Client: The target is a bacterial four helix bundle protein: MTYKDLDVWKEARVLVKLVYENLANFPKDEIFALQSQIKRAAVSIPSNIAEGSGRNHRKDSLQFFYIARGSAYELETQLFLSLDLGFINEETLNLLLNQIEIVRKTLSGLINYYKSKLESN

The starting design is a 71-residue minibinder: SMTPEQRRQRAAEIVAEKYRANPSMTKQQIAALREDVFADFLSAGLLDVDDMLPYMDAVAEELKPLGVDMR

This is the structural model for those sequences.
Amino acid sequence: MTYKDLDVWKEARVLVKLVYENLANFPKDEIFALQSQIKRAAVSIPSNIAEGSGRNHRKDSLQFFYIARGSAYELETQLFLSLDLGFINEETLNLLLNQIEIVRKTLSGLINYYKSKLESN
Amino acid sequence: SMTPEQRRQRAAEIVAEKYRANPSMTKQQIAALREDVFADFLSAGLLDVDDMLPYMDAVAEELKPLGVDMR
């Protein structure tokens, strides 16, 4: 079984696709500011899941999964700021937050699995 | 009319070029740069999410001769 079979990997990829599909209409002057930061945070999630899954030591894996979790919080914050600034509406925010929550829950399960293996071994 | 493989290679070469311009970058900074370049290529429609893993492999191959192991 590879990380490609992980539910969290699949859900993180869905999140990236949803972000890119739903933020294409930001004002042009925000392409290099908030929109760019959102897209980078979204990409960071599956990137760090892949990095952590390729490690030989579970403690090293966890550090990457923690980075992925931090990126999910960063993305959530930036989406709320986007709503506050009028760059997205509530419908878009709720669509993306629903997918972030799926990723966060699944990632928490992965983190707990790795932590339990360190405690057993 | 570049192929997806050629676009992934171009993106990986950009990462290597930026590293050569600032070789004091840590592995963490290089990984962030790699993510930034991929996000730019996604925004331009030059790559998609399915390109992420072969792109990361291409970056690792470009950086290996420069003494950087992205393992």

Where do they meet?

Consultant: Mostly along the target's helices. Binder helix 2 faces target Tyr20 and the stretch from Lys39 to Glu51, while helix 3 covers the area around target Trp9, Arg13 and Pro46. The binder's tail reaches target Arg55. All structures and outcomes here are computed, and none is confirmed by experiment.

Client: What does the swap M52S do?

Consultant: It ranks far lower. Binder Met52, on helix 3, nestles against target Trp9, Pro46 and Ser47, and with serine the binder cannot be placed reliably. Serine is probably too small and polar for that spot.

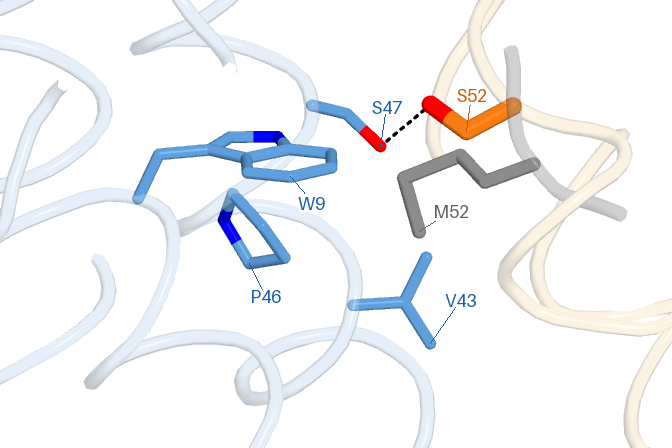
M52S beside target Trp9, Pro46 and Ser47, with the old side chain gray, the new one orange and target residues blue. Here and below, any dashes link polar atoms that lie close in one sampled model; the text goes by what most predictions agree on, which may be fewer bonds.

Client: And L42F?

Consultant: The predicted effect is strongly negative. Binder Leu42, on helix 2, rests against target Tyr20, whereas the variant has no dependable binding position. Phenylalanine is also hydrophobic, so its bulk or shape may be the trouble.

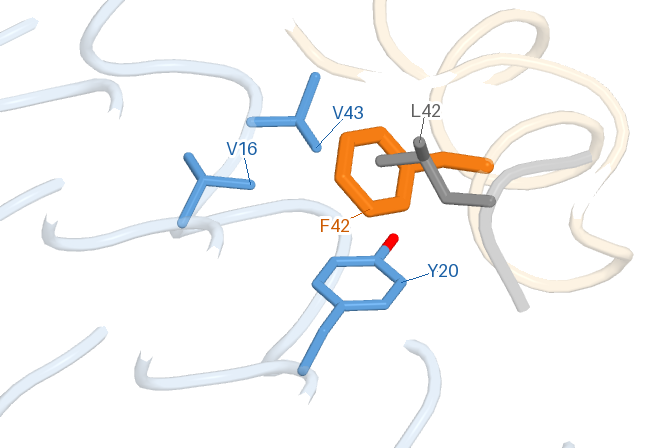
L42F with target Val16, Tyr20 and Val43.

Client: What about M52H?

Consultant: By the model, it is much less likely to bind. No trustworthy arrangement replaces methionine's contacts around target Trp9. Since serine fares similarly, the site seems to prefer a flexible, nonpolar chain.

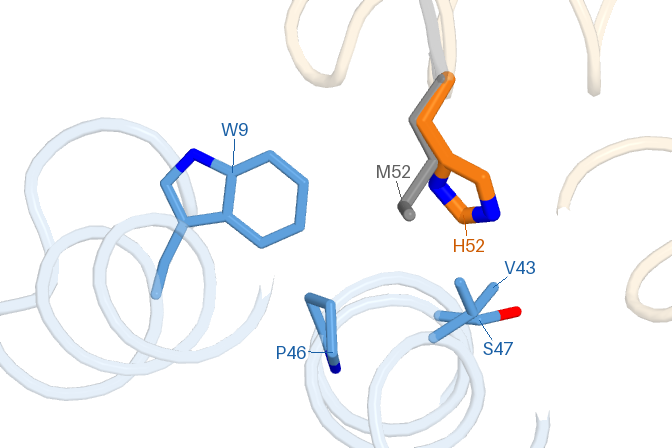
M52H laid onto the earlier design's pose, near target Trp9, Pro46 and Ser47.

Client: How do A32R and S43D fare together?

Consultant: This variant ranks higher and becomes the working design. On helix 2, binder Ser43 hydrogen-bonds to target Lys39; Asp43 lies against that lysine and forms a salt bridge. Binder position 32 has no steady contact before or after, and binder Glu35 shifts its hydrogen bond from target Ser47 to Ser44. The new charge pair is a plausible cause, but neither swap is tested alone.

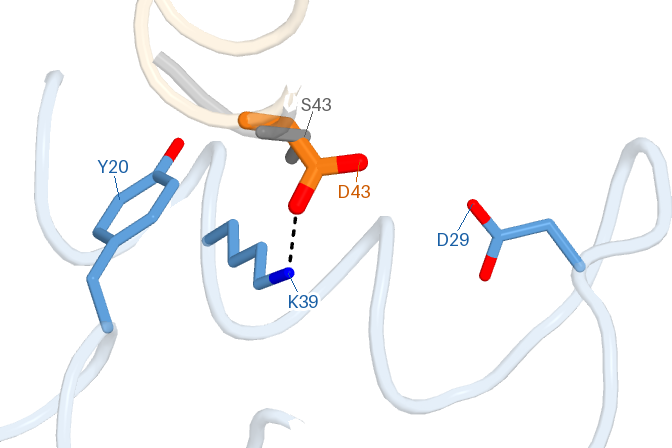
S43D with target Tyr20 and Lys39.

Client: What happens with A39S?

Consultant: It is inferior by the score. Binder Ala39, on helix 2, hydrogen-bonds through its backbone to target Tyr20. Serine keeps that bond and adds another, while binder Phe38 loses contact with target Val43. These contacts don't settle why it drops, but an extra hydrogen bond evidently guarantees nothing.

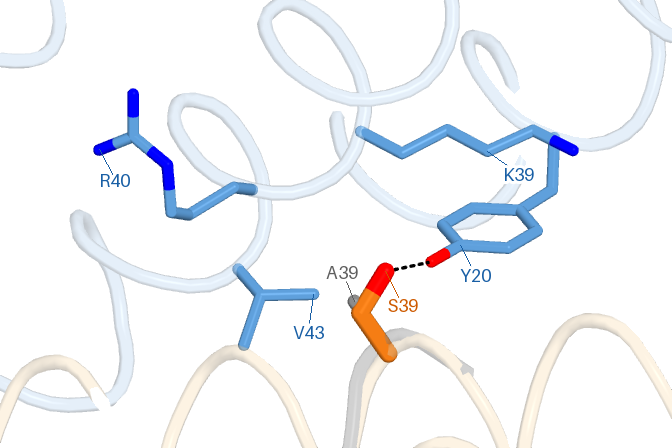
A39S among target Tyr20, Lys39, Arg40 and Val43.

Client: And A39S combined with R71Q?

Consultant: The pair ranks lower than the working design. Binder Ser39 brings the same changes as before. In the tail, Arg71 only grazes target Arg55 and Asn56, while Gln71 makes a backbone hydrogen bond to that Arg55, apparently without offsetting the serine.

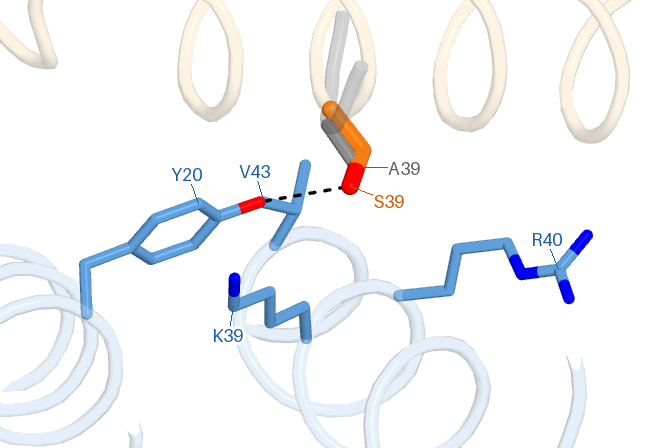
A39S from the paired swaps, near target Tyr20 and Val43.

Client: What does E35T change?

Consultant: The ranking is about level, so the working design keeps Glu35. That helix 2 glutamate hydrogen-bonds to target Ser44 and Asn48; threonine instead sits against target Val43 and Ser44. Binder Ala39 gains contact with target Arg40 and Val43, binder Asp40 forms a salt bridge with target Arg40, and binder Phe38 leaves target Val43. Gains and losses may cancel.

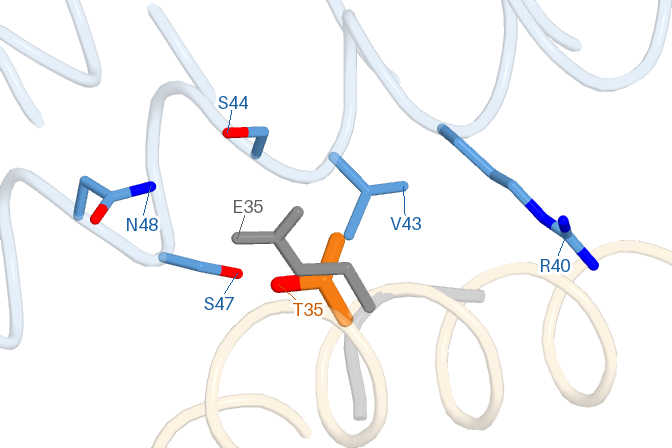
E35T with target Val43, Ser44 and Asn48.

Client: How about D50M?

Consultant: It is far inferior by the score. Binder Asp50, on helix 3, forms a salt bridge with target Arg13. Neutral methionine cannot, and the binder's placement becomes uncertain, suggesting that this charge pair helps anchor the helix.

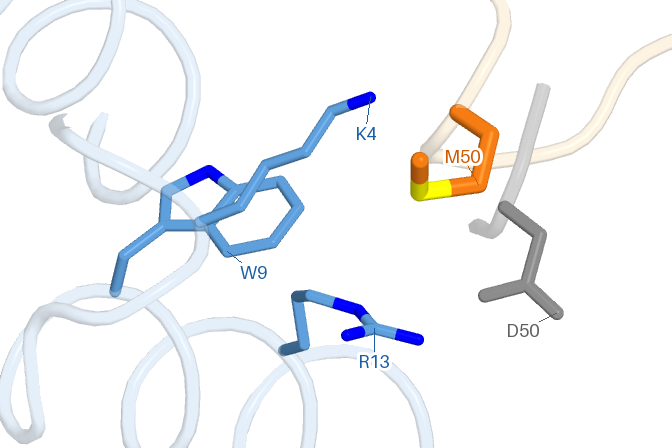
D50M with target Lys4, Trp9 and Arg13.

Client: And L53Y?

Consultant: Binding is much less likely, by the model. Binder Leu53, also on helix 3, touches target Tyr3, Lys4 and Trp9. With tyrosine, no convincing complex emerges, perhaps because the larger, rigid ring cannot fit where leucine does.

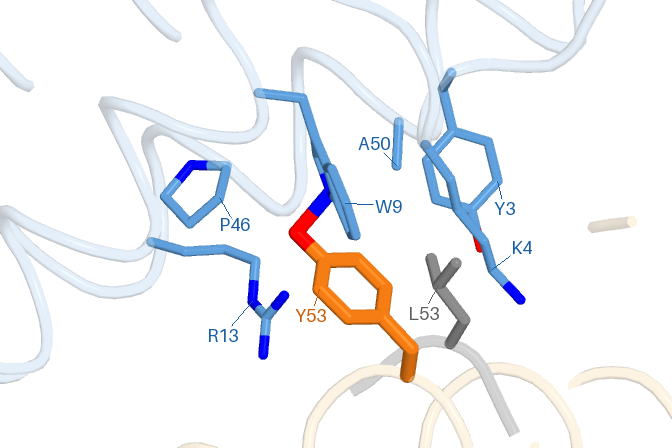
L53Y near target Tyr3, Lys4 and Trp9.

Client: What about A39Y?

Consultant: The predicted effect is strongly positive, and the swap joins the working design. In place of alanine's backbone bond to target Tyr20, binder Tyr39 lies across target Lys39, Arg40 and Val43. Its ring probably covers the valine and the nonpolar stems of the charged residues, as alanine and serine cannot.

Elsewhere, binder Ala31 gains contact with target Glu51, and binder Leu42 with target Val43. Binder Phe38 again loses its contact, so that loss alone is a poor explanation for the A39S result.

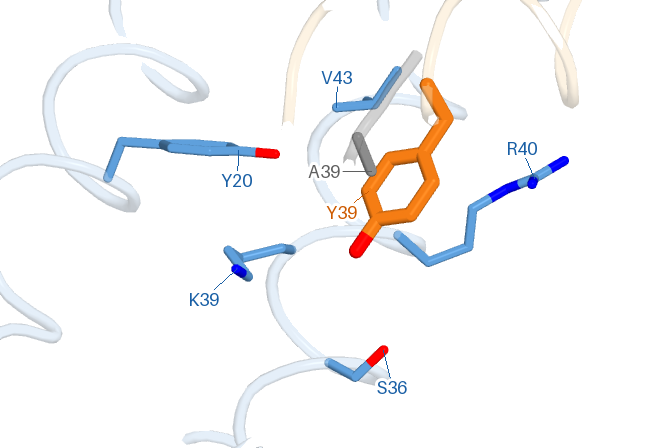
A39Y with target Tyr20, Lys39, Arg40 and Val43.

Client: How does M56R fare?

Consultant: It ranks far lower. Binder Met56, on helix 3, leans on target Ala50, and arginine leaves the binding mode unresolved. A charged group may be costly beside that small nonpolar side chain, even with target Glu51 nearby.

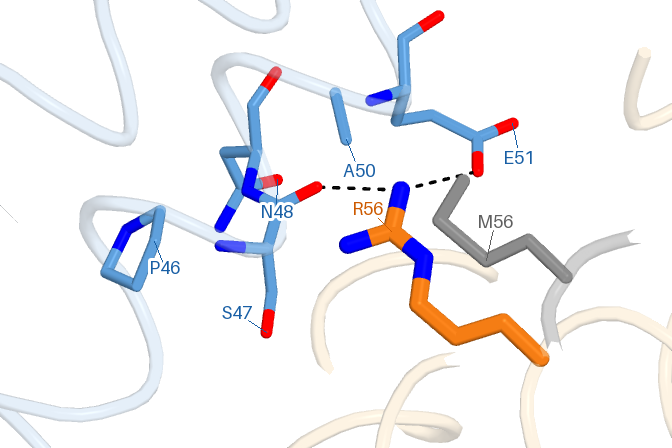
M56R near target Ser47, Ala50 and Glu51.

Client: And A31G?

Consultant: By the score, this variant is greatly inferior. Binder Ala31 fits against target Glu51 and Phe64, while glycine only brushes the glutamate. Losing the methyl group likely removes useful packing, and glycine may also loosen helix 2.

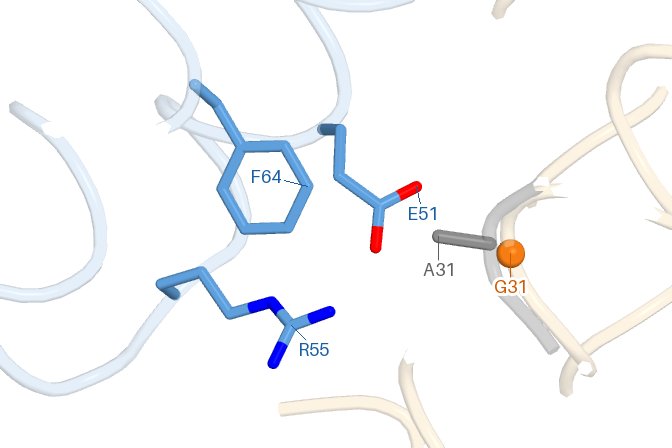
A31G with target Glu51, Arg55 and Phe64.

Client: What does M70R do?

Consultant: It is superior by the score and enters the working design. In the binder's tail, Met70 makes a backbone hydrogen bond to target Arg55, which Arg70 hardly reaches. Binder Arg34 now sits near that same positive residue, and binder Glu35 trades a hydrogen bond with target Ser47 for one with Ser44. These contacts don't explain the gain.

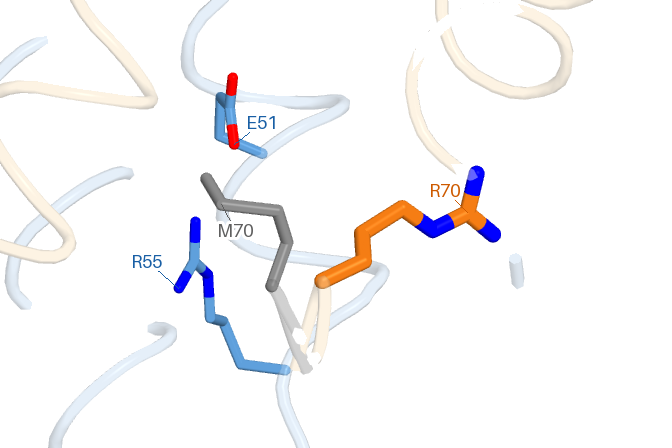
M70R with target Glu51 and Arg55.

Client: What about Y39A together with M52S?

Consultant: That variant is far less likely to bind, by the model. It removes both the ring lying over target Lys39, Arg40 and Val43 and the methionine beside target Trp9, leaving no reliable placement. Earlier comparisons disfavor each replacement separately, so both probably contribute.

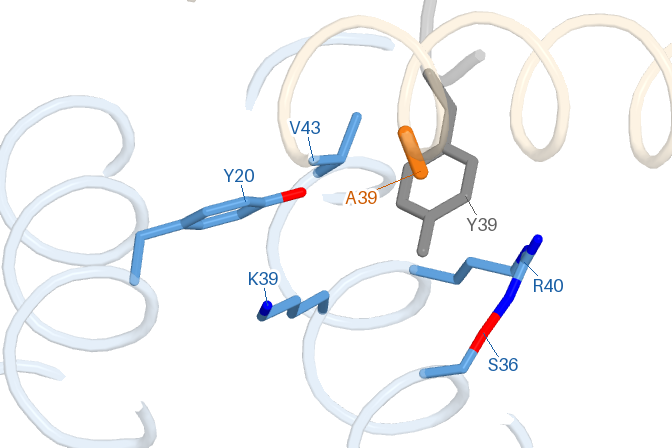
Y39A among target Lys39, Arg40 and Val43.

Client: And L42P?

Consultant: Its predicted effect is sharply negative. Binder Leu42 now touches target Tyr20 and Val43; with proline, the docking is uncertain. Proline lacks leucine's reach and a backbone hydrogen-bond donor, so it may disrupt both the packing and helix 2.

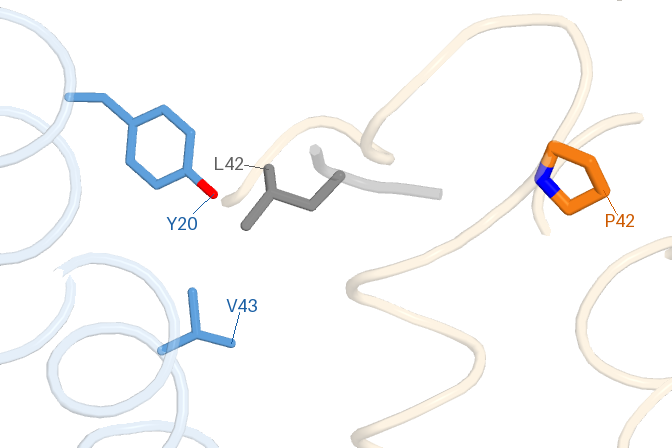
L42P laid onto the earlier design's pose, beside target Tyr20 and Val43.

Client: How do D43Y and R71D fare together?

Consultant: They rank much lower. Binder Asp43 hydrogen-bonds to target Tyr20 and pairs with target Lys39, while binder Arg71 rests on target Asn56. The variant yields no credible arrangement. Losing the salt bridge could matter, but the two swaps' effects cannot be separated.

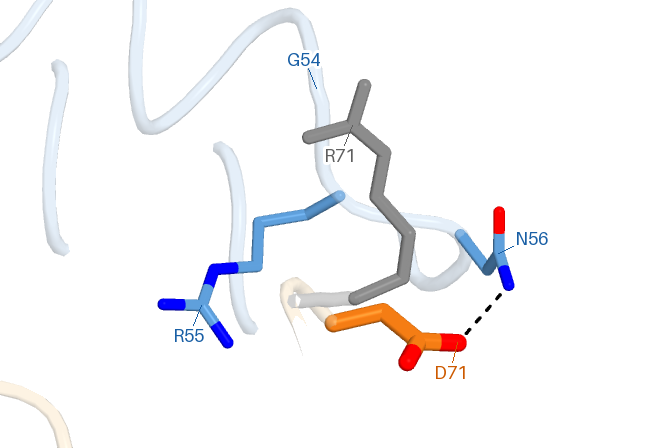
R71D with target Gly54, Arg55 and Asn56.

Client: Which design comes out best overall?

Consultant: The one carrying A32R, A39Y, S43D and M70R, which ranks far higher than the start and has a confidently predicted interface: SMTPEQRRQRAAEIVAEKYRANPSMTKQQIARLREDVFYDFLDAGLLDVDDMLPYMDAVAEELKPLGVDRR

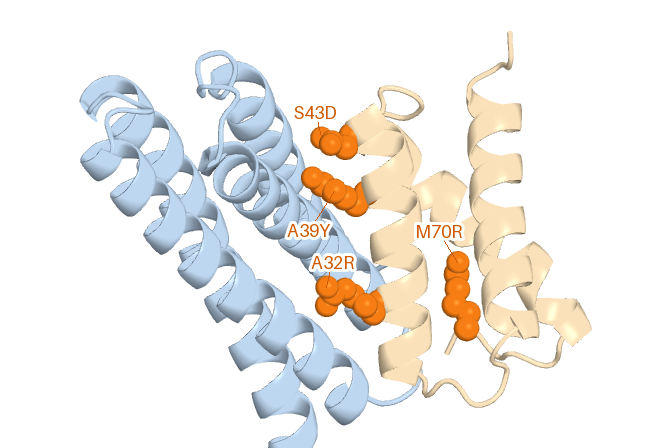
The whole final complex, target pale blue and binder pale orange, with side chains that differ from the start as orange spheres.

Client: So what does this target want from a binder?

Consultant: The predictions favor close nonpolar packing flanked by acidic side chains. On binder helix 2, that means alanine at 31 against target Phe64, tyrosine at 39 over target Lys39, Arg40 and Val43, and leucine at 42 beside target Tyr20. On helix 3, they favor methionine at 52 and leucine at 53 around target Trp9, and methionine at 56 against target Ala50.

Binder Asp50 suits target Arg13 and Lys17. Binder Asp43 appears to suit target Lys39, though that evidence comes from paired swaps. Binder position 35 accepts glutamate or threonine, and arginine is preferred at 70 for unclear reasons.

In the binder, the predictions argue against glycine at 31, serine at 39, proline at 42, aromatic replacements for Leu42 or Leu53, polar or charged replacements for Met52 or Met56, and losing the charge at 50.